Mutations in an antibody Fv against a helix-turn-helix protein

The binder, an antibody Fv, covers several helices and their connecting loops on a helix-turn-helix domain protein from Acidobacteriaceae. This surface mixes charged, polar and hydrophobic side chains. Every structure and binding outcome described here is computed rather than measured.

Target sequence: MNLSSVGIPSNTNGQDASVNQSYSLPRDISSRFGRRLRELRQSRNLTQLAMAEQFGIDRSFISDVECGRKSISLPTLEVMALGFKLSLSDILRGI

Starting design: VH: QVQLQQPGTELVNPGASLKMSCKTSGYSVYYLIIHWVKQTPGQGLEWIGAIQAIADYTSYSQKFKGKATLTTDTSSSTAYMQLSSLTSEDSAVYYCARQRGEFLAYWGQGTSVTVSS VL: QIVLTQSPSSLAVSVGEKVTLSCKSSQSLLNEEAQKNLLAWYQQKSGRSPKLLLHWASTRESGVPDRFTGSGSGTDFTLTISSVKAEDLAVYYCQQRLESPSTFGGGTKLEIK

Modelled complex:
Amino acid sequence: MNLSSVGIPSNTNGQDASVNQSYSLPRDISSRFGRRLRELRQSRNLTQLAMAEQFGIDRSFISDVECGRKSISLPTLEVMALGFKLSLSDILRGI
Amino acid sequence: QVQLQQPGTELVNPGASLKMSCKTSGYSVYYLIIHWVKQTPGQGLEWIGAIQAIADYTSYSQKFKGKATLTTDTSSSTAYMQLSSLTSEDSAVYYCARQRGEFLAYWGQGTSVTVSS
Amino acid sequence: QIVLTQSPSSLAVSVGEKVTLSCKSSQSLLNEEAQKNLLAWYQQKSGRSPKLLLHWASTRESGVPDRFTGSGSGTDFTLTISSVKAEDLAVYYCQQRLESPSTFGGGTKLEIK
């Protein structure tokens, strides 16, 4: 895999001309995942309450993750992916 | 029927740590959402935090961050709360409670903690 | 954090009287998505752990007598005991779970004359 093709500089000295100045990430990873999670939930017409009931996950936790206040572990990500019936790559799509 | 067993009384020295148990029966602690609540004599109830092992999730009231640590042991189906650096202000009854839906439907009998002065 | 203020702090009534207990919240407890209030009421008898009486502000928990009713929405909530029995001697607490940290009211002590 060529690291330059994903916007990550391949040059260890950090002077790679391919550092994409137009490439921007809107927020930290927790905020970006939180937005993705909210979109997935809302696209299925689920309230946070309904998601909590269906996934067996605390509603306050869902709220904290969606707002970017809590980071998420891989085991918890797997629980969410299973609940949405998505692969791990699909739940992370576009972030 | 879900039951939460707590030890009844703990006498501890100032400055020590105390790890108290909340043994669950009927369902594995792995799936439960366990809350911890402090009650001082003659005072109200005060939420400490909650833990859900399957979600790898803990949450604390700001007042108790650094004071309380919540863990579980799935093999013994037990939730734990550790209180550090005990003072007389920590003397209280401590409840564990299991969430059902959004609210605390099942409560342990409480652990009465006395920090010797 | 959300503050719950209960009133009165205590009262004494005779068996058979109607009692109304107040819980006021510093913020609305209405979850807009679900259109439900994230408030519960608990009863705690002396020497016992709290017992859930009402959830979602007005829904009785299984086994709770129908003389206990909850009402209100947003910031103002009440617990009504339509005809008090001697066994209702307890402290009554409200709790919100709209936001973390969850908080309780200071309690109302009900005594029976």

H: and L: mark the binder's heavy and light chains, each numbered sequentially, and unprefixed residues belong to the target. Initially, CDR-H2 lies along F61, K70, S73, T76 and V79, both CDR3 loops meet D58 and R59, and CDR-L1 reaches R41 and L49. Each design is built on, and compared with, the best design so far.

Following H:Y57F+L:E33F, predicted binding is greatly reduced. H:Y57 originally packs against D58, F61 and K70, while L:E33 forms a salt bridge with R41, rests on T47 and hydrogen-bonds to the Q48 backbone. The variant has no reliable pose. Phenylalanine cannot replace those polar bonds, a plausible cause, although H:57 also loses its hydroxyl.

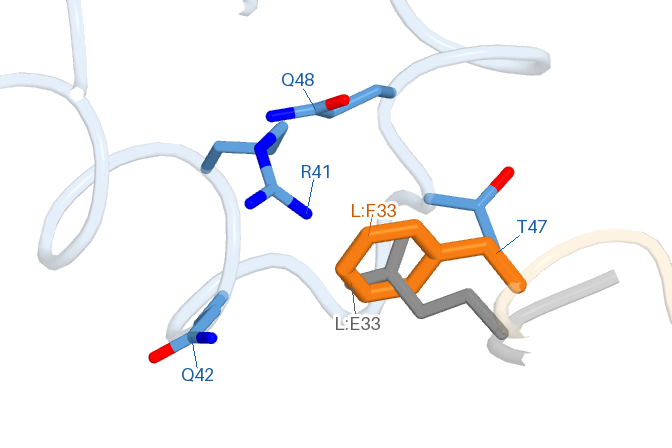
L:E33F overlaid on the earlier pose near R41, T47 and Q48, with the old side chain gray, the new one orange and target residues blue. Only one of the repeated predictions is pictured each time, with dashes for its possible hydrogen bonds; a bond that most other predictions lack is treated as absent in the text.

The model indicates that H:D56E+L:L98F weakens the interface. Beforehand, H:D56 rests against S73 and L:L98 only grazes R59. Both side chains grow, but the complex cannot be placed confidently and the contacts do not explain the loss.

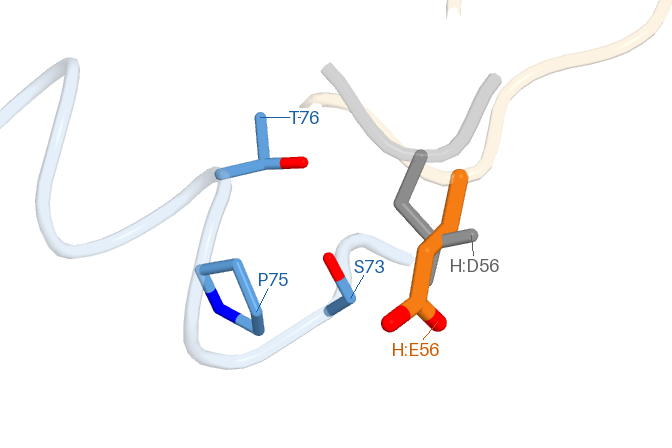
H:D56E near S73, P75 and T76.

With H:T58R+L:R97M, the binder is predicted to bind far less tightly. H:T58 has a backbone hydrogen bond to K70. L:R97 pairs with the charge of D58 and hydrogen-bonds to R59 and S60. No dependable pose emerges. Methionine may leave D58 short of a polar partner, and the new arginine may repel K70.

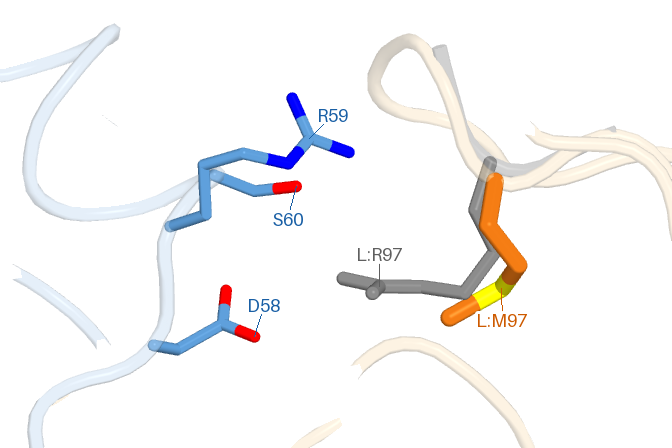
L:R97M overlaid on the earlier pose near D58, R59 and S60.

The next design, H:A55R+L:E33V, is expected to hurt binding badly. H:A55 bonds to T76 through its backbone, where a long side chain may not fit, and valine at L:33 cannot pair with R41. The pose is again uncertain, and either mutation could be responsible.

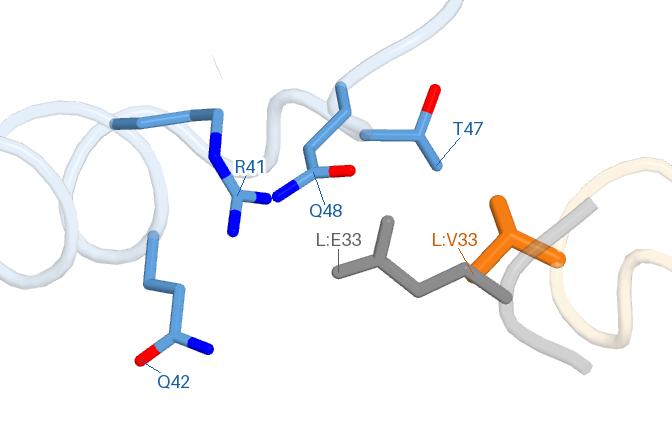
L:E33V overlaid on the earlier pose near R41, T47 and Q48.

Modelling L:N31D+L:R97H suggests much better binding, and both mutations are carried forward. L:R97 bridges to D58 but also holds a positive charge close to R59. The shorter, mostly neutral histidine hydrogen-bonds to D58 without that conflict. L:N31 has no stable contact, whereas L:D31 lightly touches L49 and R59. Elsewhere, H:I33 and H:Q52 gain packing on I57, while H:E102 loses its R59 salt bridge and sits near the like-charged D58. A less positive environment around R59 probably contributes to the gain.

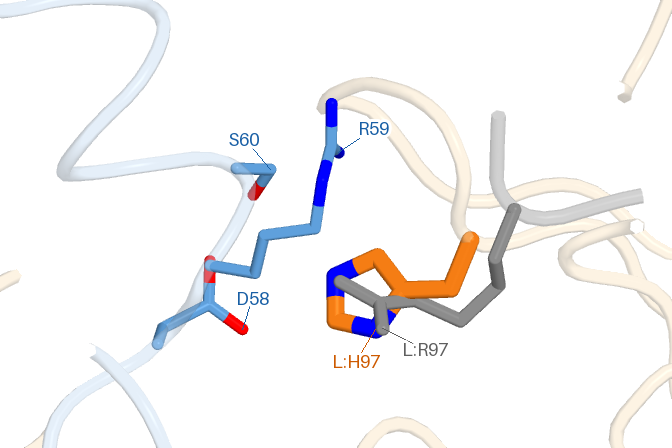
L:R97H near D58, R59 and S60.

Judged against the best design so far, the H:E102Q+L:H97R variant has a far looser predicted hold. H:Q102 keeps the glutamate's packing on L49 and R59 and sheds the repulsion from D58, and L:R97 restores the D58 salt bridge. However, H:Q52 leaves I57 and L:W56 leaves L49. The lost packing and the more positive charge around R59 may outweigh the recovered bridge.

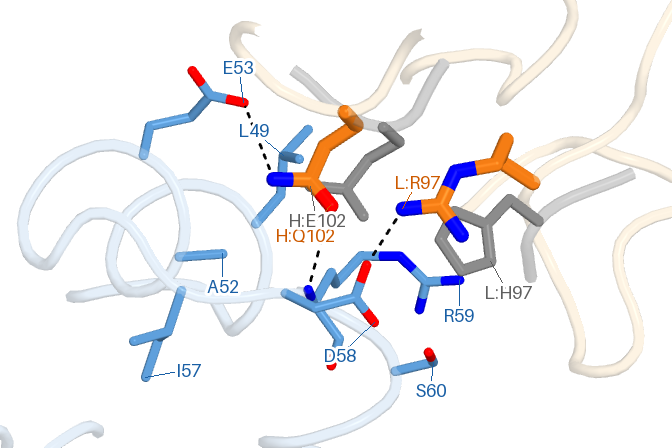
H:E102Q+L:H97R near L49, D58, R59 and S60.

Following H:I54V+H:G101S, computed binding is enhanced, and this becomes the best design so far. H:I54 packs on V79, while the smaller valine only brushes P75 and V79. H:G101 has no steady contact, but serine adds a hydroxyl that bonds to E53. That bond is the likelier source of the gain, though it is not tested alone.

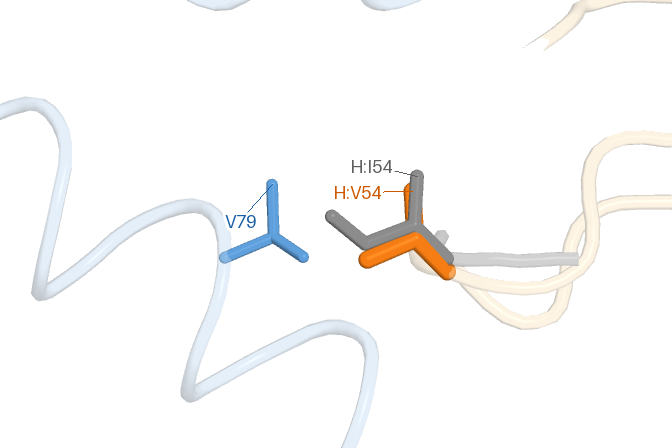
H:I54V near V79.

According to the model, H:D56V+L:L38T greatly weakens the interface. H:D56 by now hydrogen-bonds to S73, which a valine side chain cannot do. L:L38 packs against L49 and R59, and the shorter threonine holds neither. The binder shifts, losing the H:Q52 contact with I57 and the H:T58 bond to K70. A new backbone bond from H:V54 to T76 apparently does not compensate.

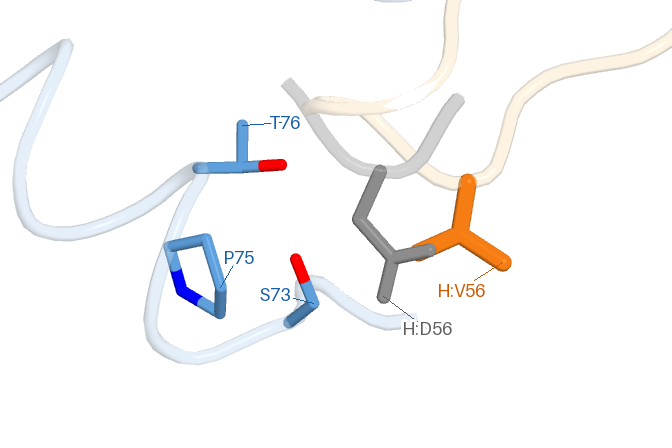
H:D56V near S73, P75 and T76.

With H:T58I+L:S100N, the binder is predicted to bind about as tightly, and neither mutation is kept. H:I58 loses the backbone bond to K70 and only skims that residue. L:N100 turns serine's faint contact with S60 and D64 into a hydrogen bond to S60. The effects may cancel, or both may be small.

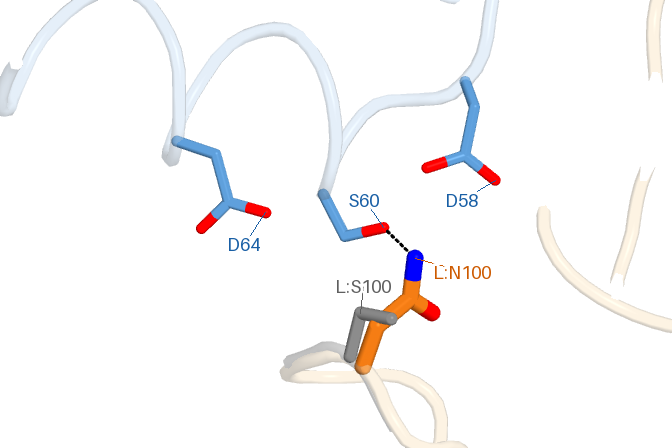
L:S100N near D58, S60 and D64.

Turning to L:L98W+L:E99L, predicted binding changes little, and the pair is not retained. L:W98 preserves leucine's backbone bond to R59 and adds packing there, but L:L38 loses its own packing on R59, so one contact seems to replace another. L:L99 gives up only the glutamate's slight touch on S60.

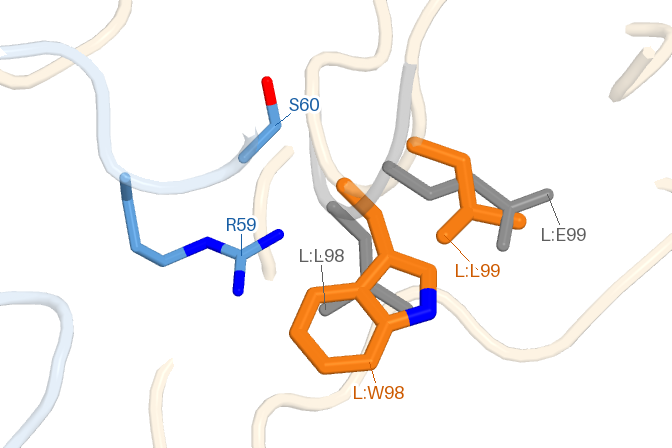
L:L98W+L:E99L near R59 and S60.

Modelling H:Y57R+H:S101K suggests better binding, and both mutations are kept. Lysine turns the serine's hydrogen bond with E53 into a salt bridge, a plausible source of the gain. H:R57 retains the tyrosine's packing on F61, but leaves D58 and brings a like charge near K70. CDR-H2 also resettles: H:V54 packs on V79, H:A55 bonds to S73 through its backbone, and H:D56 exchanges its S73 bond for packing on P75. The H:T58 bond to K70 and the H:Q52 contact with I57 disappear, so neither seems essential.

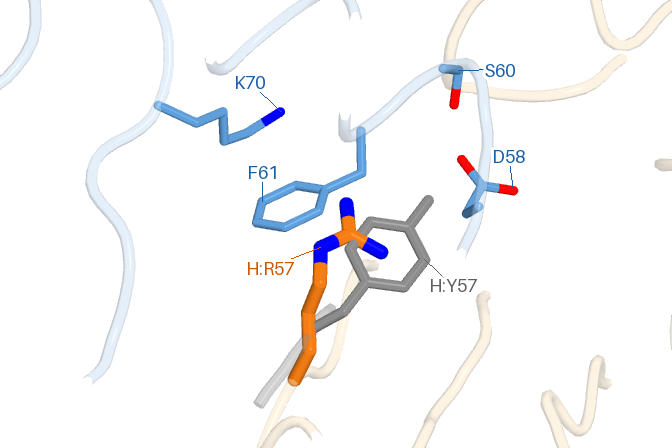
H:Y57R near D58, S60, F61 and K70.

Against the best design so far, the computed hold of H:R57L+L:S100L is far looser. H:R57 lies on F61 near K70, and L:S100 just reaches S60. Leucine removes the charge conflict with K70, yet no credible pose results. Both sites may prefer side chains capable of hydrogen bonding, as the tolerated residues at each are.

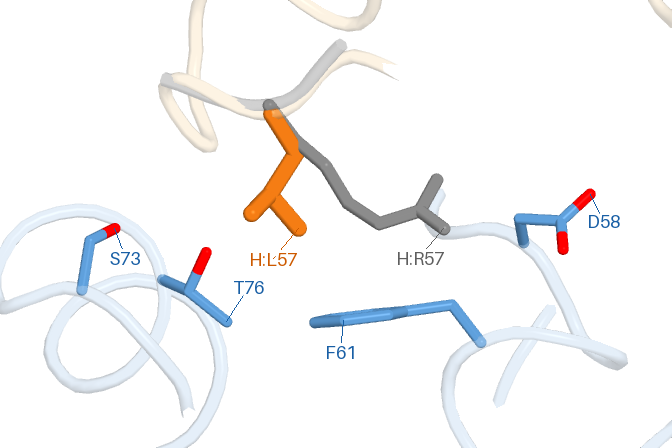
H:R57L overlaid on the earlier pose near D58, F61, S73 and T76.

Following H:E102L+L:E33R, predicted binding is sharply reduced. H:E102 packs on L49 and R59 and bonds to the R59 backbone, while L:E33 still pairs with R41. Leucine lacks the polar group, and arginine sets a positive charge against R41. The variant's placement is unresolved, but both changes remove acids from beside target arginines.

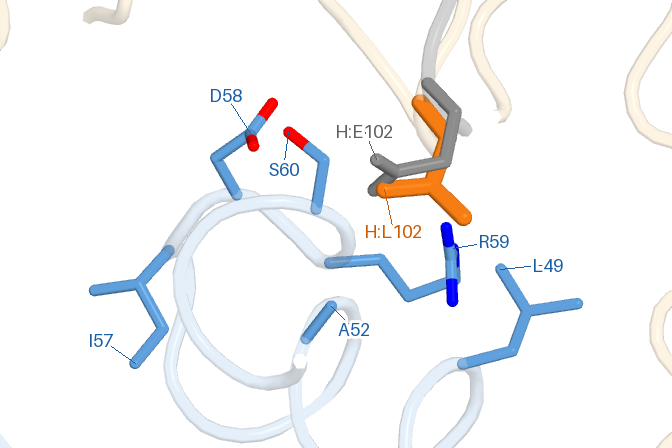
H:E102L overlaid on the earlier pose near L49, D58 and R59.

The model finds that L:D31N+L:K36H severely weakens the interface. In the best design so far, L:D31 forms a salt bridge with R59 and L:K36 packs on L49. Asparagine has the aspartate's size without its charge, and histidine lacks lysine's long, flexible chain. With no trustworthy pose, either loss remains a possible cause.

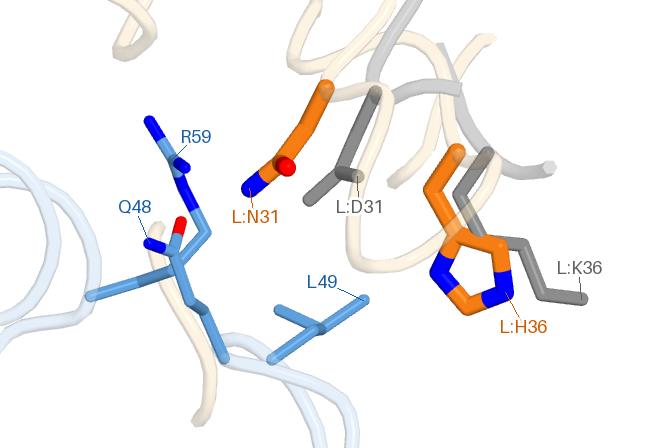
L:K36H+L:D31N overlaid on the earlier pose near Q48, L49 and R59.

With H:I33Y+L:D31W, the binder is expected to bind much less tightly. H:I33 sits against I57 and D58, where tyrosine may be too large, and tryptophan at L:31 cannot form the R59 salt bridge. The model settles on no convincing arrangement, so these explanations are tentative.

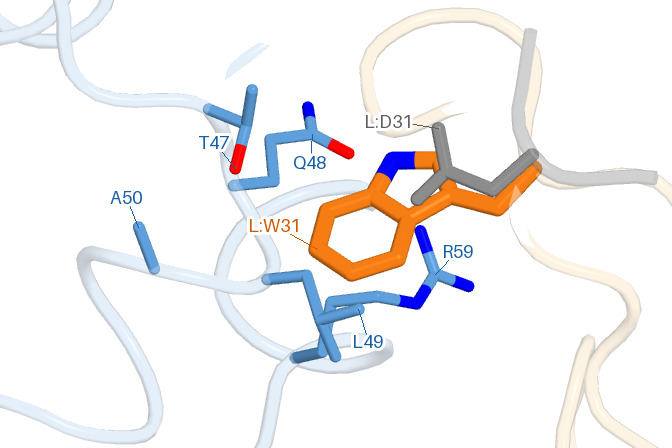
L:D31W overlaid on the earlier pose near Q48, L49 and R59.

The best design overall carries H:I54V+H:Y57R+H:G101K+L:N31D+L:R97H. Its interface is modelled with confidence, and its predicted binding is far better than that of the starting design.

Final design: VH: QVQLQQPGTELVNPGASLKMSCKTSGYSVYYLIIHWVKQTPGQGLEWIGAIQAVADRTSYSQKFKGKATLTTDTSSSTAYMQLSSLTSEDSAVYYCARQRKEFLAYWGQGTSVTVSS VL: QIVLTQSPSSLAVSVGEKVTLSCKSSQSLLDEEAQKNLLAWYQQKSGRSPKLLLHWASTRESGVPDRFTGSGSGTDFTLTISSVKAEDLAVYYCQQHLESPSTFGGGTKLEIK

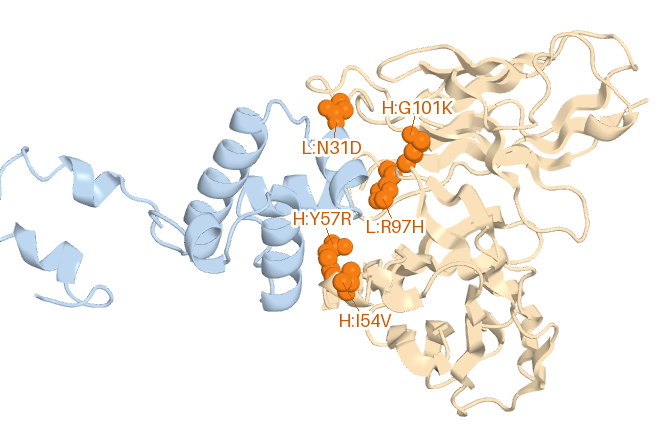
The whole final complex, with the target pale blue, the binder pale orange and side chains that differ from the start as orange spheres.

The predictions favor a binder that complements the target's charges, although paired mutations leave each position's share uncertain. The preferred arrangement has glutamate at L:33 for R41, aspartate at L:31 for R59 and lysine at H:101 for E53, with H:E102 also lying against R59. D58 is best served by neutral hydrogen-bonding partners, L:H97 and H:Q99. Packing comes from H:I33 on I57, from L:A34, L:K36 and L:W56 around L49, from L:L38 on R59 and from H:V54 on V79. Along CDR-H2, the favored residues are a small H:A55 bonding through its backbone to S73 and T76, aspartate at H:56, and a long, polar-tipped side chain at H:57 over F61.

The predictions disfavor removing the acids near R41 and R59, returning arginine to L:97, enlarging H:33 or H:55, shortening L:38, and placing purely hydrophobic residues at H:56 or H:57. Positions L:98 and L:99 appear more tolerant, but the extra packing from tryptophan at L:98 comes with no predicted gain.